Q: What are the two proteins, and how does the starting design sit?

A: The target is a DUF3850 domain-containing protein from Acinetobacter, or possibly one domain of it: MDLIEQLGGYERAKDGLHRLKLEKKDLLTCGDLIVVESEIDAALLEYRRQHNIFEVGDKVVVKDHPFWPEDYVILTVEQEHIGKWYMSAWRHATDAEIKAGKRLEVKSEN

The starting design is a 78-residue helical minibinder: NEEEEENEGESEEERIAKRVMRELKEIVKMIKEAESPEEFKEILKLLEKLAKKAPPEFQLMIVNLSPTTKQLYKEAAQ

Predicted starting complex, target first:
Amino acid sequence: MDLIEQLGGYERAKDGLHRLKLEKKDLLTCGDLIVVESEIDAALLEYRRQHNIFEVGDKVVVKDHPFWPEDYVILTVEQEHIGKWYMSAWRHATDAEIKAGKRLEVKSEN
Amino acid sequence: NEEEEENEGESEEERIAKRVMRELKEIVKMIKEAESPEEFKEILKLLEKLAKKAPPEFQLMIVNLSPTTKQLYKEAAQ
Repeated sequence: MDLIEQLGGYERAKDGLHRLKLEKKDLLTCGDLIVVESEIDAALLEYRRQHNIFEVGDKVVVKDHPFWPEDYVILTVEQEHIGKWYMSAWRHATDAEIKAGKRLEVKSEN
Repeated sequence: NEEEEENEGESEEERIAKRVMRELKEIVKMIKEAESPEEFKEILKLLEKLAKKAPPEFQLMIVNLSPTTKQLYKEAAQ
């Protein structure tokens, strides 16, 4: 059972993280579960990555663009993007892409 | 008058697709090379013009250059 499920689902985990930040606490306790802020933050981001959920502030790239090499600029989601049809071509930037500041082409390991 | 340009046999759809592909490649190059807000505004105008004439299968590709160009415009204008 992953951390998001243990915290009661995405919205409940997100609310828990929000309260941690408001109270300036480093730990969330839920029953026997003890987690630090960074673990919840990472799990929420991974959940959004897996479910193609985009929220304002998220880093994304255009996927599968036939002319875009790996140096495509990383976009930051803004309110004006929410609900636009062209977001269907977006995916979350990976950690490596965020470090590099640009889209990286995924190549076969072989 | 431009009969000389072709290799024969291309359909009108193939000719249009080749032109749109060439224009997209040029626009991507312009986005990568531009530095001023004025350059990015011109690129946004070119994307709009291309979208008006491009076949439907190109529309997602064309429109998804716009958010990137707008973000670069905003950064250059700071």

Every structure here is computed, and each verdict on binding comes from assessing those models rather than from measurement. The prediction finds no reliable placement for the starting design on the target. Each step makes a substitution in the binder and compares it with the template, meaning the best design so far.

Q: What does L65G do, in the binder's third helix?

A: Predicted affinity decreases. Neither version docks convincingly, so contacts cannot explain the result. In general, glycine removes a hydrophobic side chain and makes a helix more flexible, and either could contribute. Leu65 stays.

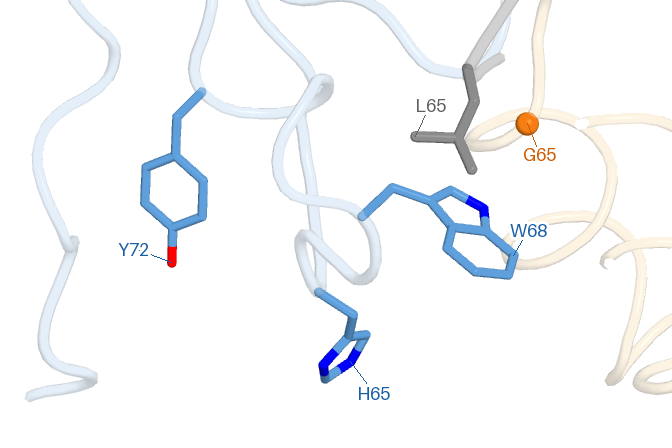
L65G is shown near target His65, Trp68 and Tyr72, with the old side chain gray, the new one orange and target residues blue. In every panel, a dashed line is a polar contact in that particular model; some don't hold up in repeat predictions, and the text doesn't count them.

Q: And T68A, a turn further along that helix?

A: Predicted binding is weaker. Alanine lacks threonine's hydroxyl and branching, but with both placements uncertain, the loss cannot be traced to a particular partner. The template keeps Thr68.

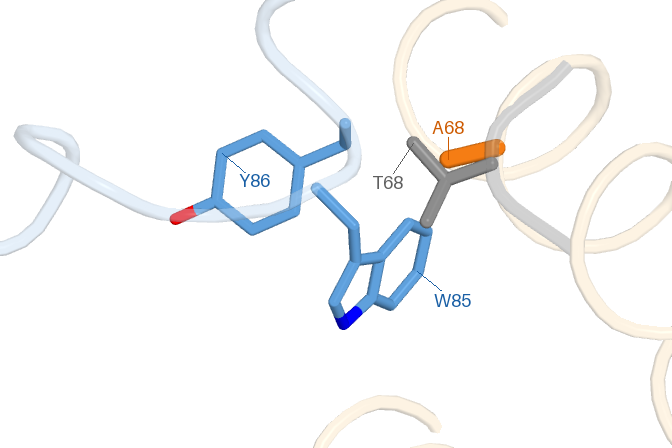
T68A appears with target Trp85 and Tyr86, the old binder laid onto the new pose.

Q: How does L72M compare?

A: Predicted affinity is essentially unchanged. This exchanges one hydrophobic side chain for another in the third helix, and the binder's position remains unresolved. The substitution is not carried forward.

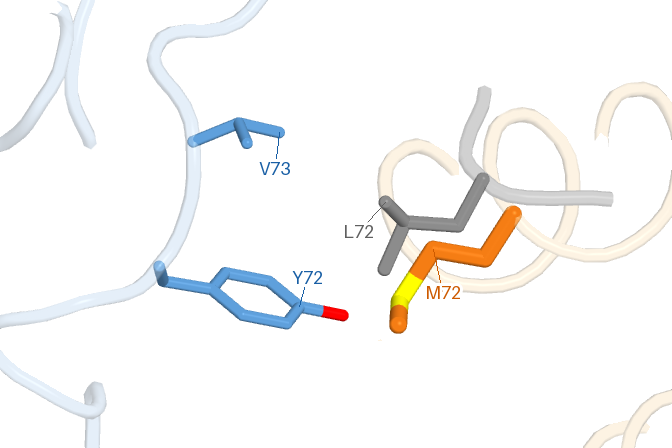
L72M is drawn with target Tyr72 and Val73.

Q: What happens with N64H?

A: The modelled interface improves, and the binder now has a credible pose. Its His64, in the third helix, lies against target Val62, His65, Tyr72 and Ala89, forming hydrogen bonds with that histidine and tyrosine. Like asparagine, histidine can donate and accept hydrogen bonds, but it adds a flat ring, which plausibly suits this mix of aromatic and small hydrophobic neighbours. The N64H design becomes the template.

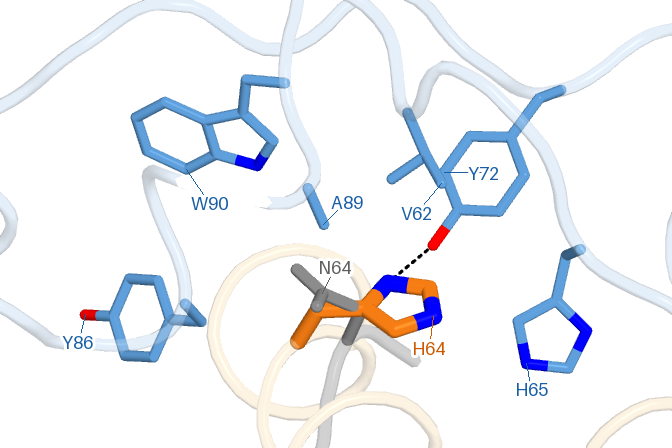
N64H is shown among target Val62, His65, Tyr72, Tyr86, Ala89 and Trp90.

Q: What about Q71E on that template?

A: Predicted affinity decreases sharply. Binder Gln71, further along the third helix, hydrogen-bonds to the backbone of target Ile74 and Thr76 and rests against Leu75. With glutamate, the pose becomes unreliable. The shapes are nearly identical, but glutamate is charged and cannot donate a hydrogen bond, so the target's backbone may need the amide. Gln71 is retained.

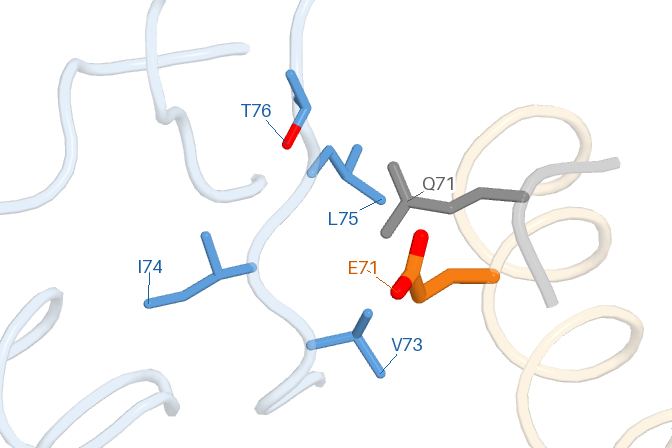
Q71E appears beside target Val73, Ile74, Leu75 and Thr76.

Q: How does L60V fare?

A: It brings a large predicted loss. Binder Leu60, early in the third helix, nestles against Trp85, Tyr86 and Ala89 on a target helix, whereas the valine variant has no dependable placement. Valine is also hydrophobic, but it is shorter and branches nearer the backbone, so it probably cannot fill the same space. Leu60 stays.

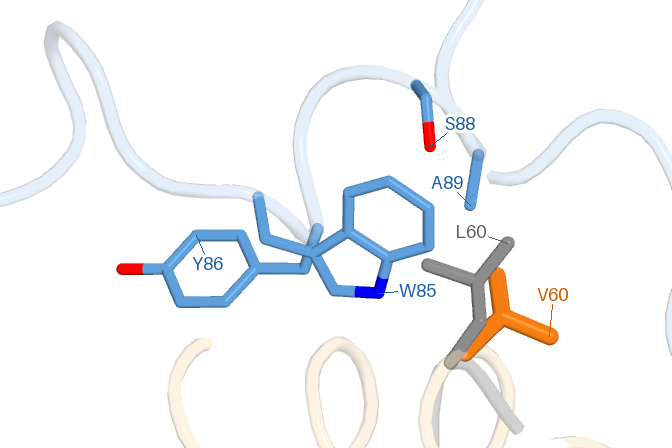
L60V is drawn with target Trp85, Tyr86, Ser88 and Ala89, the variant laid onto the earlier design's pose.

Q: What does L24M do, over in the first helix?

A: Predicted binding is much weaker. Binder Leu24 touches His65 and Phe67 in a target loop, and with methionine the model no longer settles on a pose. Leucine's compact, branched shape may fit these rings better than a flexible chain, though the contacts do not account for so large an effect. The template is unchanged.

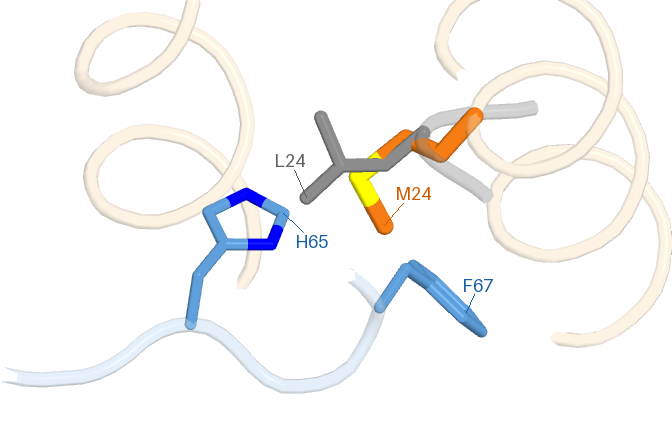
L24M is shown next to target His65 and Phe67.

Q: And K25R, at the neighbouring position?

A: Predicted affinity is far lower. Binder Lys25 lies against target Phe67, presumably using the hydrocarbon part of its side chain, while the arginine variant cannot be placed with confidence. The positive charge is preserved, so the bulkier tip might be responsible, but the contacts leave the cause open. Lys25 remains.

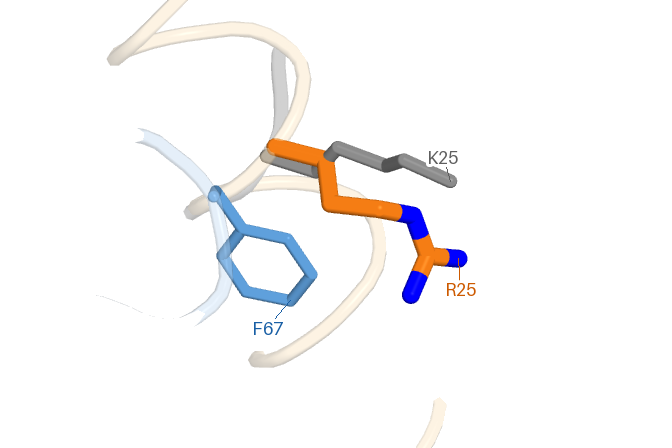
K25R appears with target Phe67, the variant laid onto the earlier design's pose.

Q: What comes of M61Y, back in the third helix?

A: Predicted affinity increases. Binder Met61 touches target Pro66 and makes a hydrogen bond through its own backbone to target His65. Tyr61 keeps both interactions and also presses against that histidine. An aromatic ring offers a broad face to histidine and proline rings, which may outweigh the hydrogen bond that binder His64 loses with target His65. The template now carries N64H/M61Y.

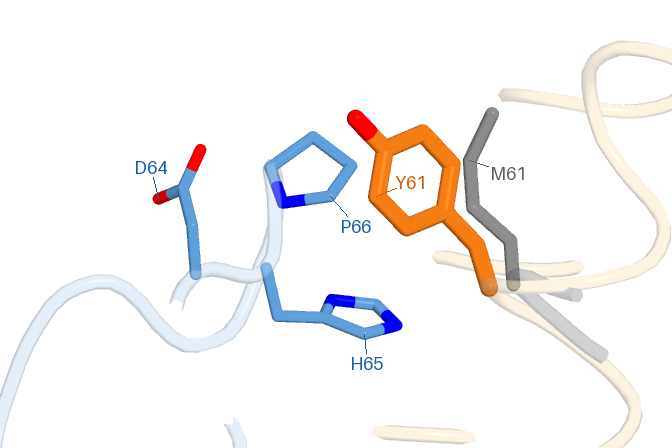
M61Y is drawn beside target Asp64, His65 and Pro66.

Q: What does T68A do in this background?

A: The modelled interface deteriorates badly. Here binder Thr68 hydrogen-bonds to target Tyr72 and sits against both that ring and Leu75. With alanine, no clear pose survives. Threonine supplies a hydroxyl for bonding and a methyl group for packing, and alanine removes both, so their contributions cannot be separated. Thr68 is kept.

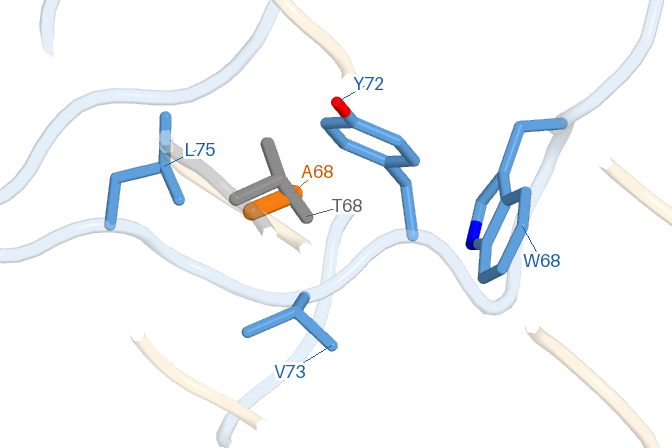
T68A is shown with target Trp68, Tyr72, Val73 and Leu75.

Q: How about Q71T?

A: Predicted binding is far weaker. The binder's docking becomes uncertain without Gln71, which bonds to the backbone of target Ile74 and Thr76 and leans on Leu75. Threonine is neutral and can donate a hydrogen bond, but it is much shorter. Taken with the glutamate result, this suggests the position needs both glutamine's reach and its amide. Gln71 stays.

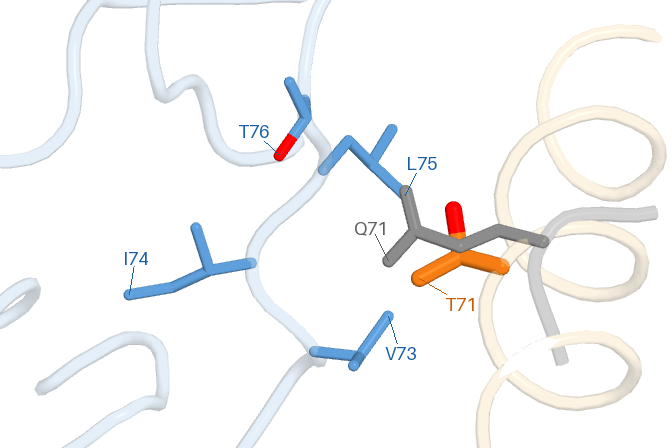
Q71T appears near target Val73, Ile74, Leu75 and Thr76.

Q: What is the effect of L65H?

A: Predicted affinity drops steeply. In the template, binder Leu65 fits against target Trp68 and Tyr72, while the histidine variant lacks a trustworthy pose. A rigid, polar ring may be a poor replacement for leucine against these aromatic side chains, even though histidine is favored one position earlier. The substitution is dropped.

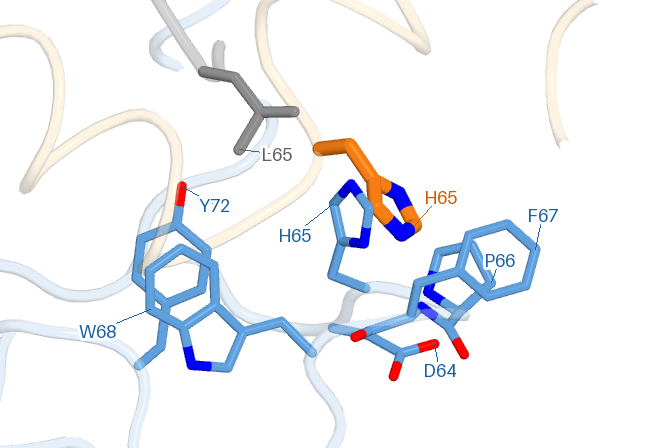
L65H is drawn with target Asp64, His65, Pro66, Phe67, Trp68 and Tyr72, the variant laid onto the earlier design's pose.

Q: And L65Q?

A: The result is a large predicted loss. Leucine's contacts with target Trp68 and Tyr72 again give way to an uncertain placement. Glutamine is flexible and roughly similar in size, so simply occupying the space seems insufficient. Its amide would probably be costly to bury here, and Leu65 remains.

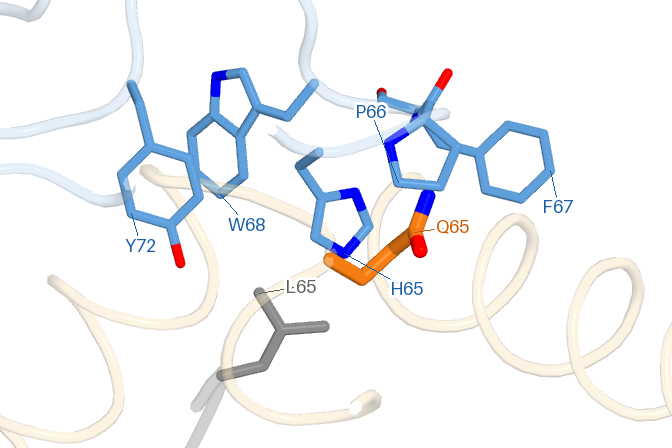
L65Q is shown with target His65, Pro66, Phe67, Trp68 and Tyr72, the variant laid onto the earlier design's pose.

Q: How does L65G behave on the present template?

A: Predicted affinity is much lower. Glycine has no side chain to offer target Trp68 and Tyr72, and the binder loses its defined position. Helix flexibility may contribute, but the simplest inference covering histidine, glutamine and glycine is that this spot needs a substantial nonpolar side chain. The template keeps Leu65.

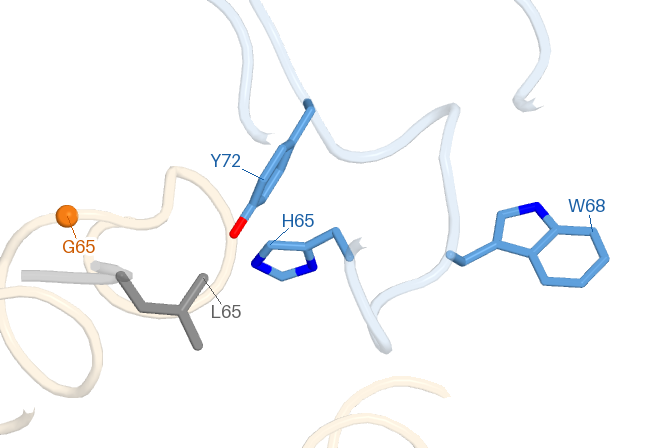
L65G appears beside target His65, Trp68 and Tyr72.

Q: What happens with P67V?

A: It gives a large predicted gain. Binder Pro67 and its replacement, Val67, both touch target His81 and Tyr86, so the contact changes lie elsewhere. Binder Lys32 gains a salt bridge with target Asp71, and binder Phe58 and Tyr61 now reach target Phe67. Meanwhile, binder Leu24 and His64 lose contact with target His65, as does binder Gln59 with target Trp85.

Proline lacks the backbone NH that helps hold a helix together. Valine restores it while keeping similar hydrophobic bulk, which may let the third helix seat the whole binder better. The template becomes N64H/M61Y/P67V.

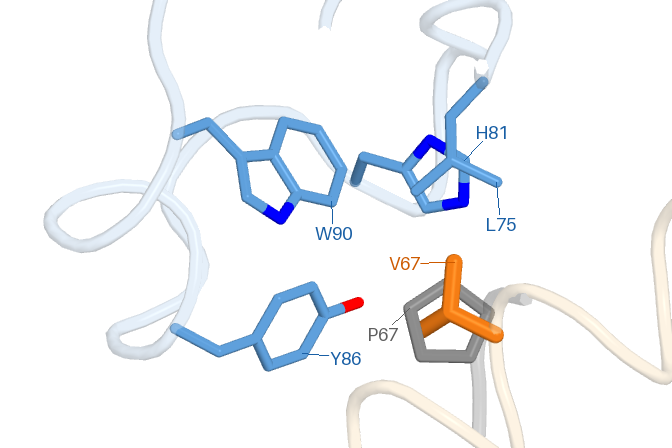
P67V is drawn among target Leu75, His81, Tyr86 and Trp90.

Q: What does V67A do?

A: Predicted binding is much weaker. Binder Val67 rests on target His81 and Tyr86, and the alanine variant has no convincing pose. Alanine favors helices, so removing proline is unlikely to be the whole explanation for valine's advantage. Proline and valine both support a pose, which suggests that side-chain bulk matters too. Val67 stays.

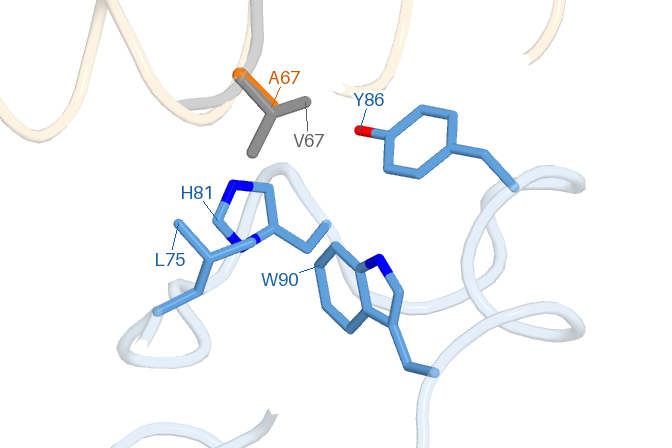
V67A is shown with target Leu75, His81, Tyr86 and Trp90, the variant laid onto the earlier design's pose.

Q: Which design is best overall?

A: It is N64H/M61Y/P67V, with a confidently modelled interface and far higher predicted affinity than the start: NEEEEENEGESEEERIAKRVMRELKEIVKMIKEAESPEEFKEILKLLEKLAKKAPPEFQLYIVHLSVTTKQLYKEAAQ

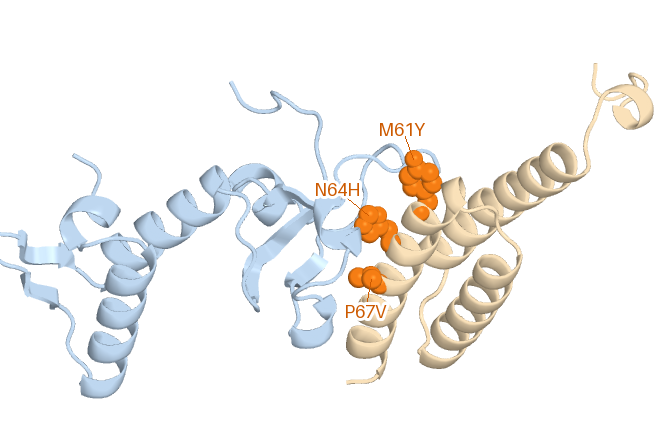
The whole final complex has the target in pale blue, the binder in pale orange and the side chains that differ from the start as orange spheres.

Q: So what does this target want from a binder?

A: The predictions favor hydrophobic coverage of its aromatic residues, supported by well-placed polar groups. From the binder's first helix, Met21, Leu24, Lys25 and Val28 surround target Phe67. Binder Val28, Ile31 and Lys32 meet target Trp68, with the lysine also pairing with target Asp71. Of these positions, only 24 and 25 are tested, and they favor leucine and lysine over methionine and arginine.

On the binder's third helix, the models favor leucine at 60 against target Trp85, Tyr86 and Ala89, and tyrosine at 61 against target His65, Pro66 and Phe67. They prefer leucine at 65 against target His65, Trp68 and Tyr72, and valine at 67 against target His81 and Tyr86.

The polar positions appear just as selective. In the final model, binder His64 packs among target Val62, Tyr86 and Trp90, hydrogen-bonding to Trp90 and the Tyr86 backbone, while its own backbone bonds to target Tyr72. Binder Thr68 offers that same Tyr72 a hydrogen bond, and binder Gln71 reaches the backbone of target Ile74 and Thr76. Binder Lys74 adds an untested salt bridge with target Glu78.

The predictions argue against smaller side chains at binder positions 60, 67 and 68, polar residues or glycine at 65, and an acidic or shorter replacement at 71. Even substitutions that look conservative can cost the modelled pose.